Editing a nanobody against the phosphohistidine phosphatase SixA

Target, SixA from Acidobacteriota: MILYFLRHASAGQRRLNQSSDDKRPLDKEGIEQCRYVGRFLNTMDAHVDLILSSPLKRATQTAAMVGNEIAYELQIETTPVLHPSSQYERFRDLIYKIRELESVMVVGHNPNLSEFISLMVTNGLNDDVIEMKKGSVARVEVGAKRSVLNWIVTPRLIKSVYASMQVSSQPNISRK

Starting nanobody, numbered sequentially like the target: EVQLVESGGGLVQAGGSLRLSCVASGIDVSTSSMAWYRQPPGNERDWVATIIRKYTIEADSVKGRFTVSRDNAKNTLYLQMNSLEPEDTATYYCWDSNNDIWGQGTLVTVSS

All structures and binding effects here are model predictions, and experiments might show otherwise.

1. How does binding shift, if at all, with the binder edits T31S+K54E+I57V? Result: It is predicted to shift upward, making this the running best. In CDR1, T31 only grazed the target, whereas S31 hydrogen-bonds through its backbone to target Q75. In CDR2, the smaller V57 still rests against target L94, while E54 trades a salt bridge with target E100 for a like-charge pairing. Framework W47 gains contact with target V81. The new contacts may outweigh the repulsion.

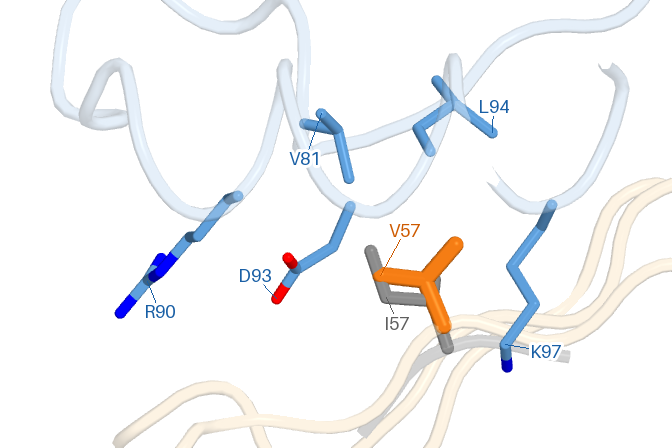
I57V near target V81, R90, D93, L94 and K97, with the old side chain gray, the new one orange and target residues blue. These views use one predicted model apiece and draw its polar contacts as dashes; the description keeps to bonds found in a majority of the models.

2. Would S31A+Y55R+N98S be a gain or a loss for binding? Result: A large predicted loss, so the running best stands. The model cannot place this variant reliably. Y55 in CDR2 lay against target K97, I98 and E100, hydrogen-bonding to the last, and N98 in CDR3 bonded to target T78. Arginine lacks the ring and serine has less reach, so either could be responsible.

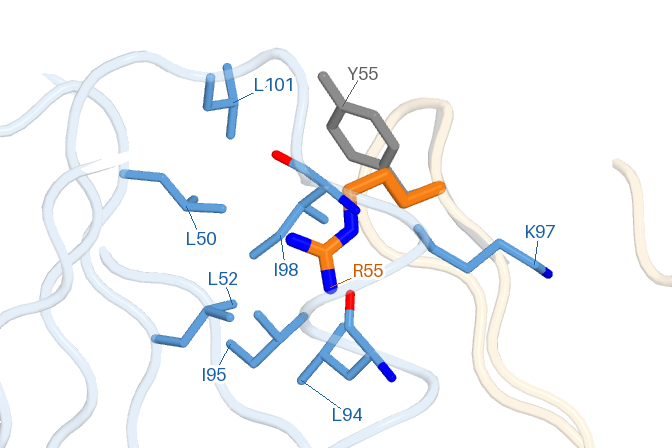
Y55R overlaid on the earlier pose, near target L94, K97, I98 and L101.

3. Is D28A+S31H+E54K likely to make the binder stickier? Result: Yes, it is predicted to be stickier and becomes the running best. K54 restores the salt bridge to target E100, plausibly helping by replacing repulsion with attraction. H31 keeps the backbone bond to target Q75, and CDR1 position 28 has no lasting contact before or after.

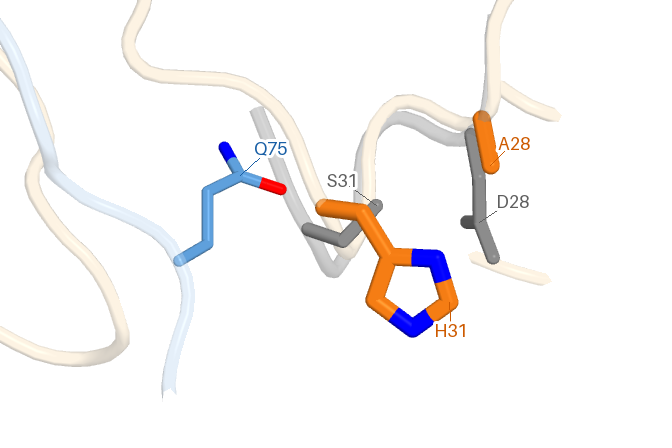
S31H and D28A, with target Q75.

4. Does binding get worse or better with H31Y+S33G+N98P? Result: Much worse, the model predicts, and the variant is dropped. No dependable pose emerges. S33 in CDR1 hydrogen-bonded to target E77 and the T78 backbone, while N98 bonded to T78 through both side chain and backbone. Glycine has no hydroxyl and proline no backbone NH, so this network probably suffers.

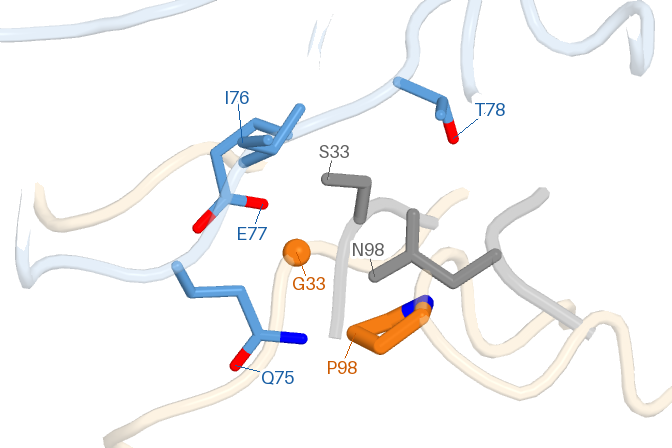
N98P and S33G beside target Q75, I76, E77 and T78.

5. Which way does binding shift with T50Q? Result: Sharply downward in the prediction, so T50 stays. This CDR2 threonine sat against target P80. Glutamine instead hydrogen-bonds to target T79 and the T78 backbone, but binder I52 loses its contact with T79. The longer side chain may crowd a snug spot, costing more than its new bonds repay.

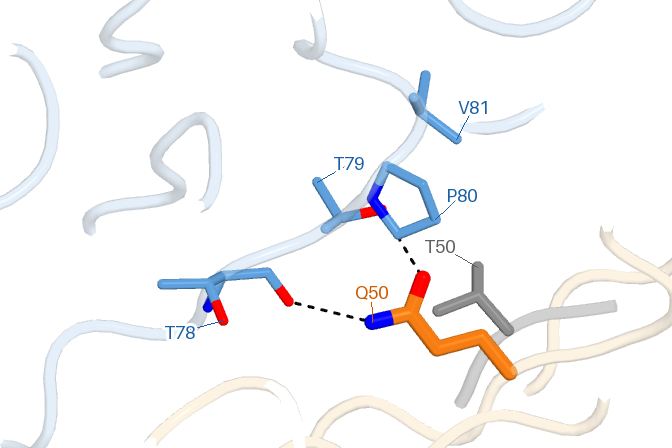
T50Q among target T78, T79, P80 and V81.

6. Would Y55W+V57A+E58R bring a gain or a loss? Result: A heavy computed loss, and none is kept. The binder's placement becomes uncertain. Tryptophan lacks the hydroxyl Y55 can offer target E100, and alanine offers target L94 less surface. In CDR2, E58 formed a salt bridge with target K97, which arginine would be expected to repel.

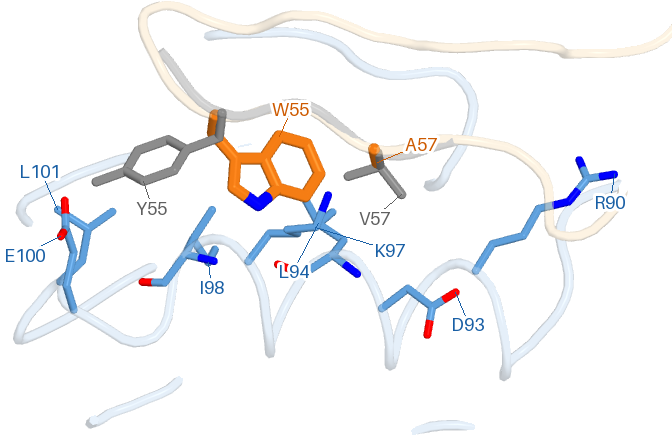
Y55W and V57A overlaid on the earlier pose, near target L94, K97, I98 and E100.

7. Is the binder likely to be stickier with S33H+R53S+Y55E? Result: No, it is modelled as far less sticky and is set aside, with no trustworthy pose. R53 in CDR2 hydrogen-bonded to target Y72 and the D49 backbone, a reach serine probably cannot match. Histidine adds bulk beside target T78, and E55 could put a negative charge near target E100.

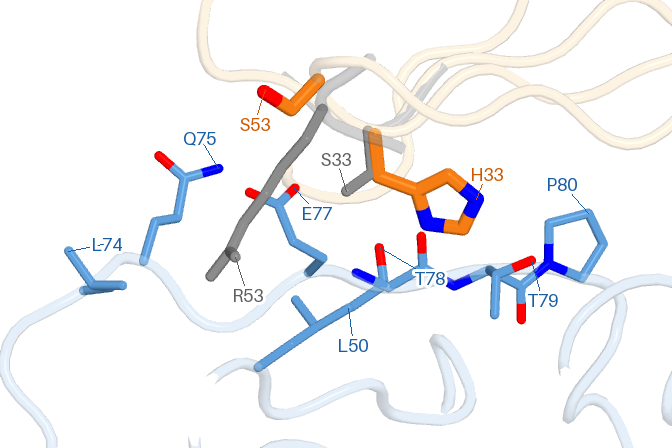
S33H and R53S overlaid on the earlier pose, near target L50, E77 and T78.

8. Will binding be worse or better with V57I+N98A+D100N? Result: Far worse, by prediction, leaving the running best unchanged. I57 touches target R90 and D93 as well as L94, but A98 retains only its backbone bond to target T78. Binder S33 and W47 also lose packing against target T78 and P80, respectively. CDR3 position 100 makes no stable contact either way. Losing the asparagine's bonds is a plausible cause, though untested alone.

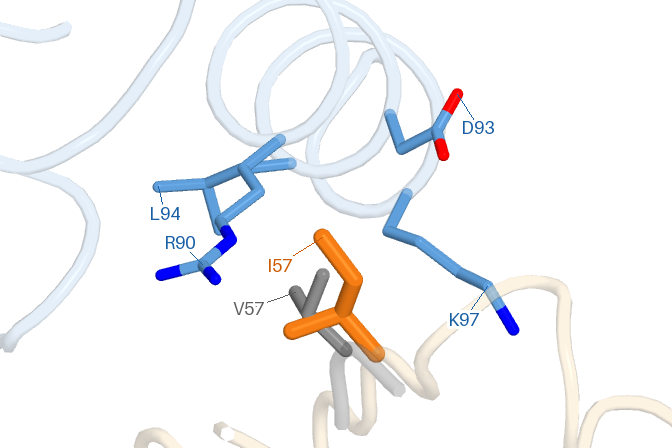
V57I beside target R90, D93, L94 and K97.

9. How does binding respond to S33N? Result: It is predicted to fall steeply, so S33 stays. Asparagine can also hydrogen-bond, yet the model finds no convincing pose. Together with the glycine and histidine variants, this suggests that the spot against target E77 and T78 needs a side chain both small and polar.

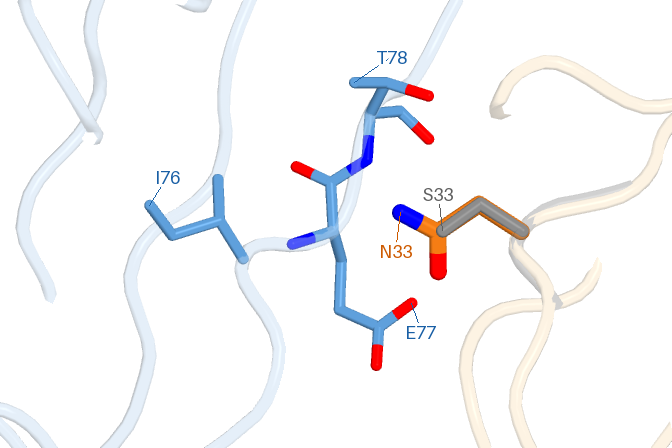
S33N overlaid on the earlier pose, beside target I76, E77 and T78.

10. Is H31S+M34F+K54P a gain or a loss? Result: A large modelled loss, and it is discarded. S31 keeps the backbone bond to target Q75, and CDR1 position 34 still has no regular contact. P54 gives up the salt bridge to target E100, while binder R53 lets go of target D49 and L50. Variant 1 managed without that bridge, so proline may also be distorting CDR2.

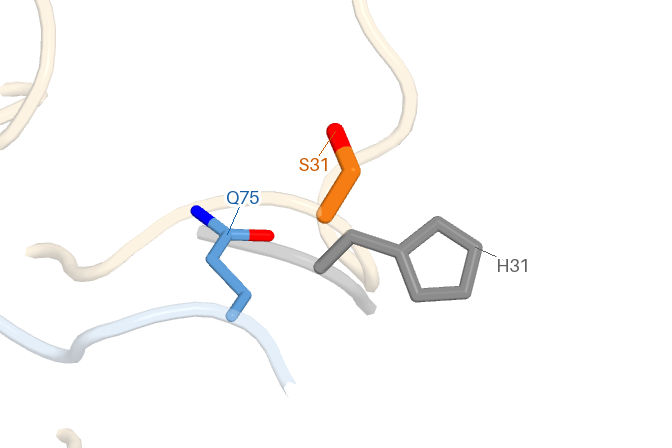
H31S beside target Q75.

11. Is T50K likely to make the binder stickier? Result: No, much less sticky in the model, so threonine remains. Its contact with target P80 gives way to an unresolved pose. As with glutamine, a long side chain seems hard to fit here, and lysine could also bury a charge.

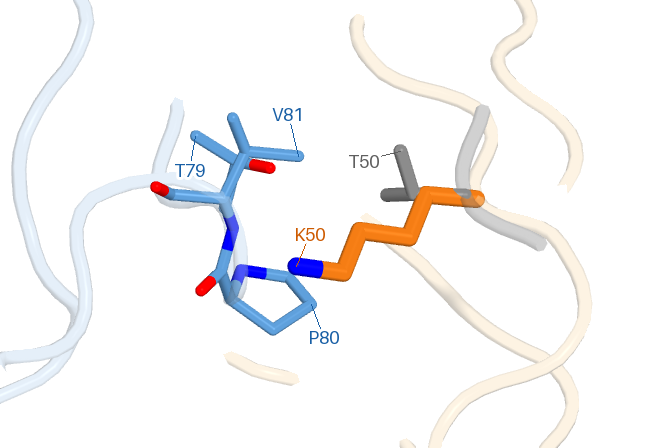
T50K overlaid on the earlier pose, near target T79, P80 and V81.

12. Does M34W make binding worse or better? Result: Better, the model predicts, and this becomes the running best. Neither residue holds a contact with the target, but the surroundings shift. The backbone bond to target Q75 passes from binder H31 to S32, A35 takes over from T50 against target P80, and N98 gains a bond to the target I76 backbone. Tryptophan may act indirectly, by repositioning the loops.

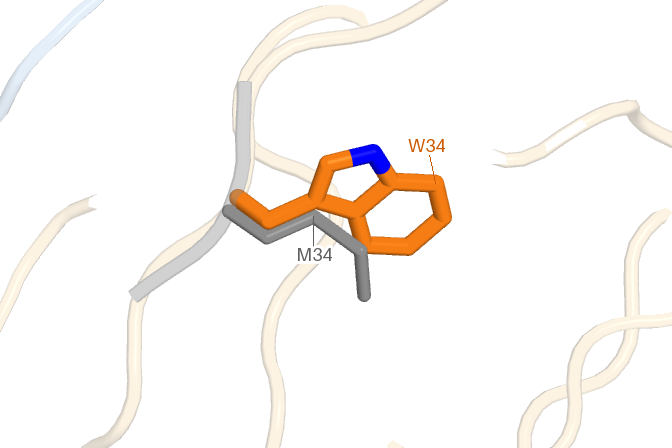
M34W, with no target residue near enough to draw.

13. What shift in binding comes with S30A+T50R+R53Q? Result: A steep predicted drop, so the running best stands. The binder docks differently. R50 reaches target K97 and I98 and forms a salt bridge with E100, while Q53 leaves target D49, L50 and Y72 for L74 and Q75. In CDR1, A30 loses a faint touch on target Q75. The new contacts apparently cannot replace the earlier arrangement.

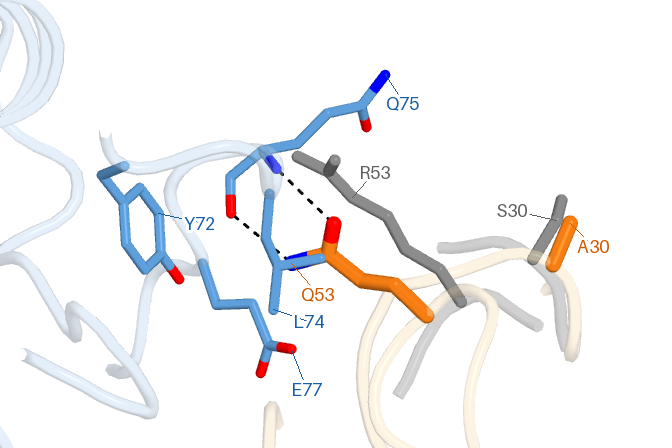
R53Q and S30A near target Y72, L74, Q75 and E77, with the old binder overlaid on the new pose.

14. Would T50H+Y55M+V57Y be a gain or a loss? Result: A large loss is predicted, and the edits are dropped. The pose is too uncertain to read. Methionine removes the ring that lay on target K97, I98, E100 and L101, while the other edits put rings where small residues sat near target P80 and L94, possibly crowding them.

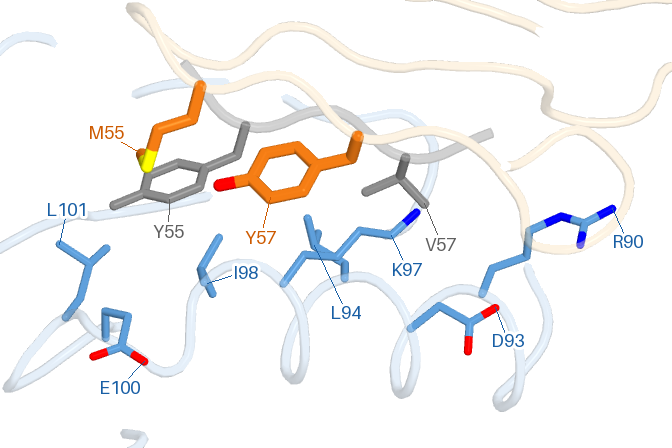
Y55M and V57Y near target L94, K97, I98, E100 and L101.

15. Should S30D+R53F+S97G make the binder stickier? Result: No, far less sticky by computation, and nothing carries forward. No credible pose is found. Phenylalanine cannot make R53's hydrogen bonds to target D49 and Y72, and glycine removes the CDR3 hydroxyl at target T78. Either could matter more than S30, which only brushed target Q75.

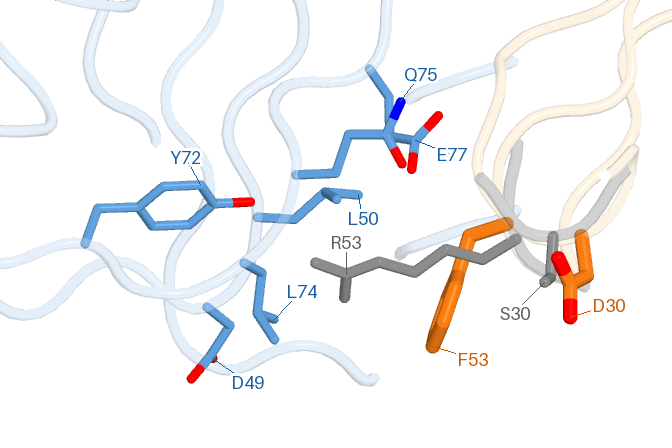
R53F and S30D near target D49, L50, Y72 and Q75.

16. Is binding worse or better with H31S+S32P+W34M? Result: Worse, according to the model, so the running best holds. S31 makes no lasting contact, and P32 leans on target Q75 and E77 but lacks the NH for S32's backbone bond to Q75. Binder N98 swaps its bond to target I76 for one to E77. Undoing the helpful W34 probably contributes.

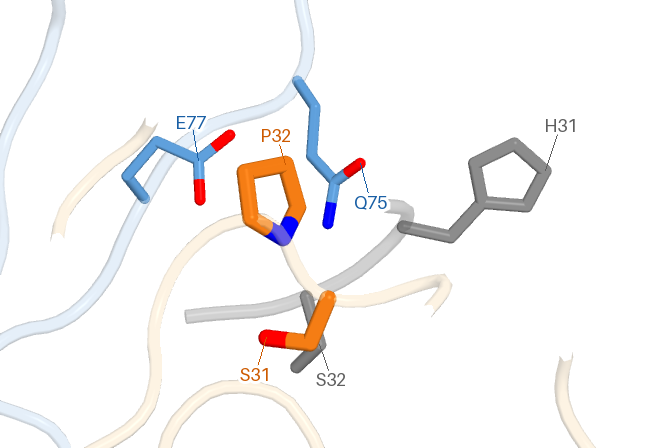
S32P and H31S near target Q75 and E77, with the old binder overlaid on the new pose.

17. How does binding shift with H31Q+I52T+R53M? Result: Far downward in the prediction, and the variant is not kept. The model settles on no clear pose. In CDR2, I52 nestled against target L52, E77 and T79, where threonine offers less nonpolar surface. Methionine cannot supply R53's hydrogen bonds, while H31 had little contact to lose.

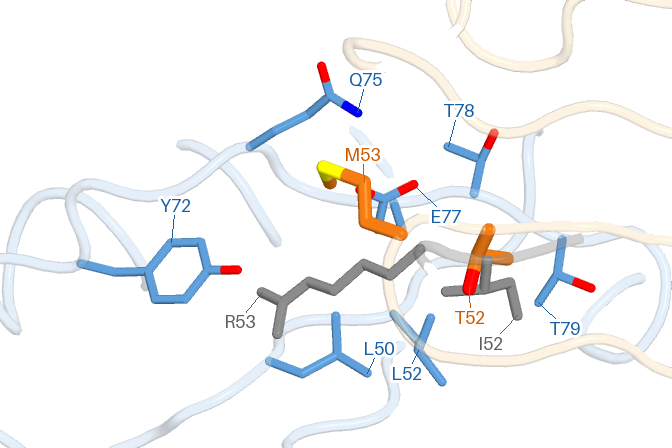
I52T and R53M overlaid on the earlier pose, near target L50, L52, Y72, E77 and T79.

The overall best is variant 12, carrying D28A+T31H+M34W+I57V relative to the start. It has a confidently modelled interface and is predicted to bind far better than the starting nanobody.

Final sequence: EVQLVESGGGLVQAGGSLRLSCVASGIAVSHSSWAWYRQPPGNERDWVATIIRKYTVEADSVKGRFTVSRDNAKNTLYLQMNSLEPEDTATYYCWDSNNDIWGQGTLVTVSS

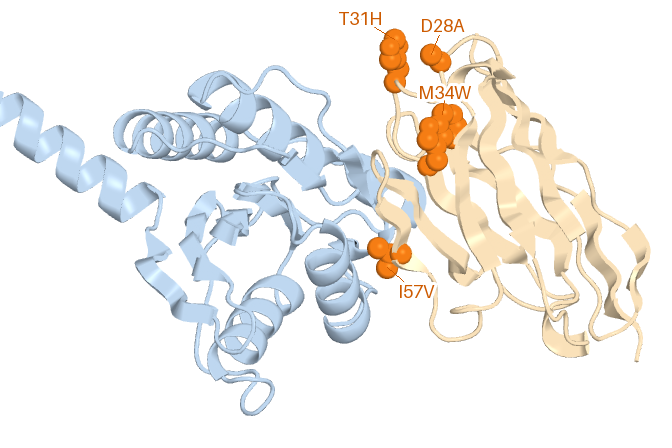
The final complex, with the target pale blue, the binder pale orange and side chains that differ from the start as orange spheres.

The predictions favor a binder that hydrogen-bonds along target Q75 to T78, using the S32 backbone, small hydroxyls at 33 and 97, and asparagine at 98. Binder A35, Y37, W47 and W95 cover target P80, I52 meets target L52, and a compact V57 meets target L94. Tryptophan at 34 appears to help indirectly.

In CDR2, they favor arginine at 53 for target D49 and Y72, tyrosine at 55 for the patch around target I98, and opposite charges: binder K54 to target E100, and binder E58 to target K97. Positions 53 and 55 changed only alongside others, so their individual importance is inferred.

The clearest things to avoid are longer side chains at binder positions 33 and 50. Prolines at 32, 54 and 98 also appear only in variants predicted to bind worse, and extra hydrogen bonds seem of little value if they disturb the surrounding fit.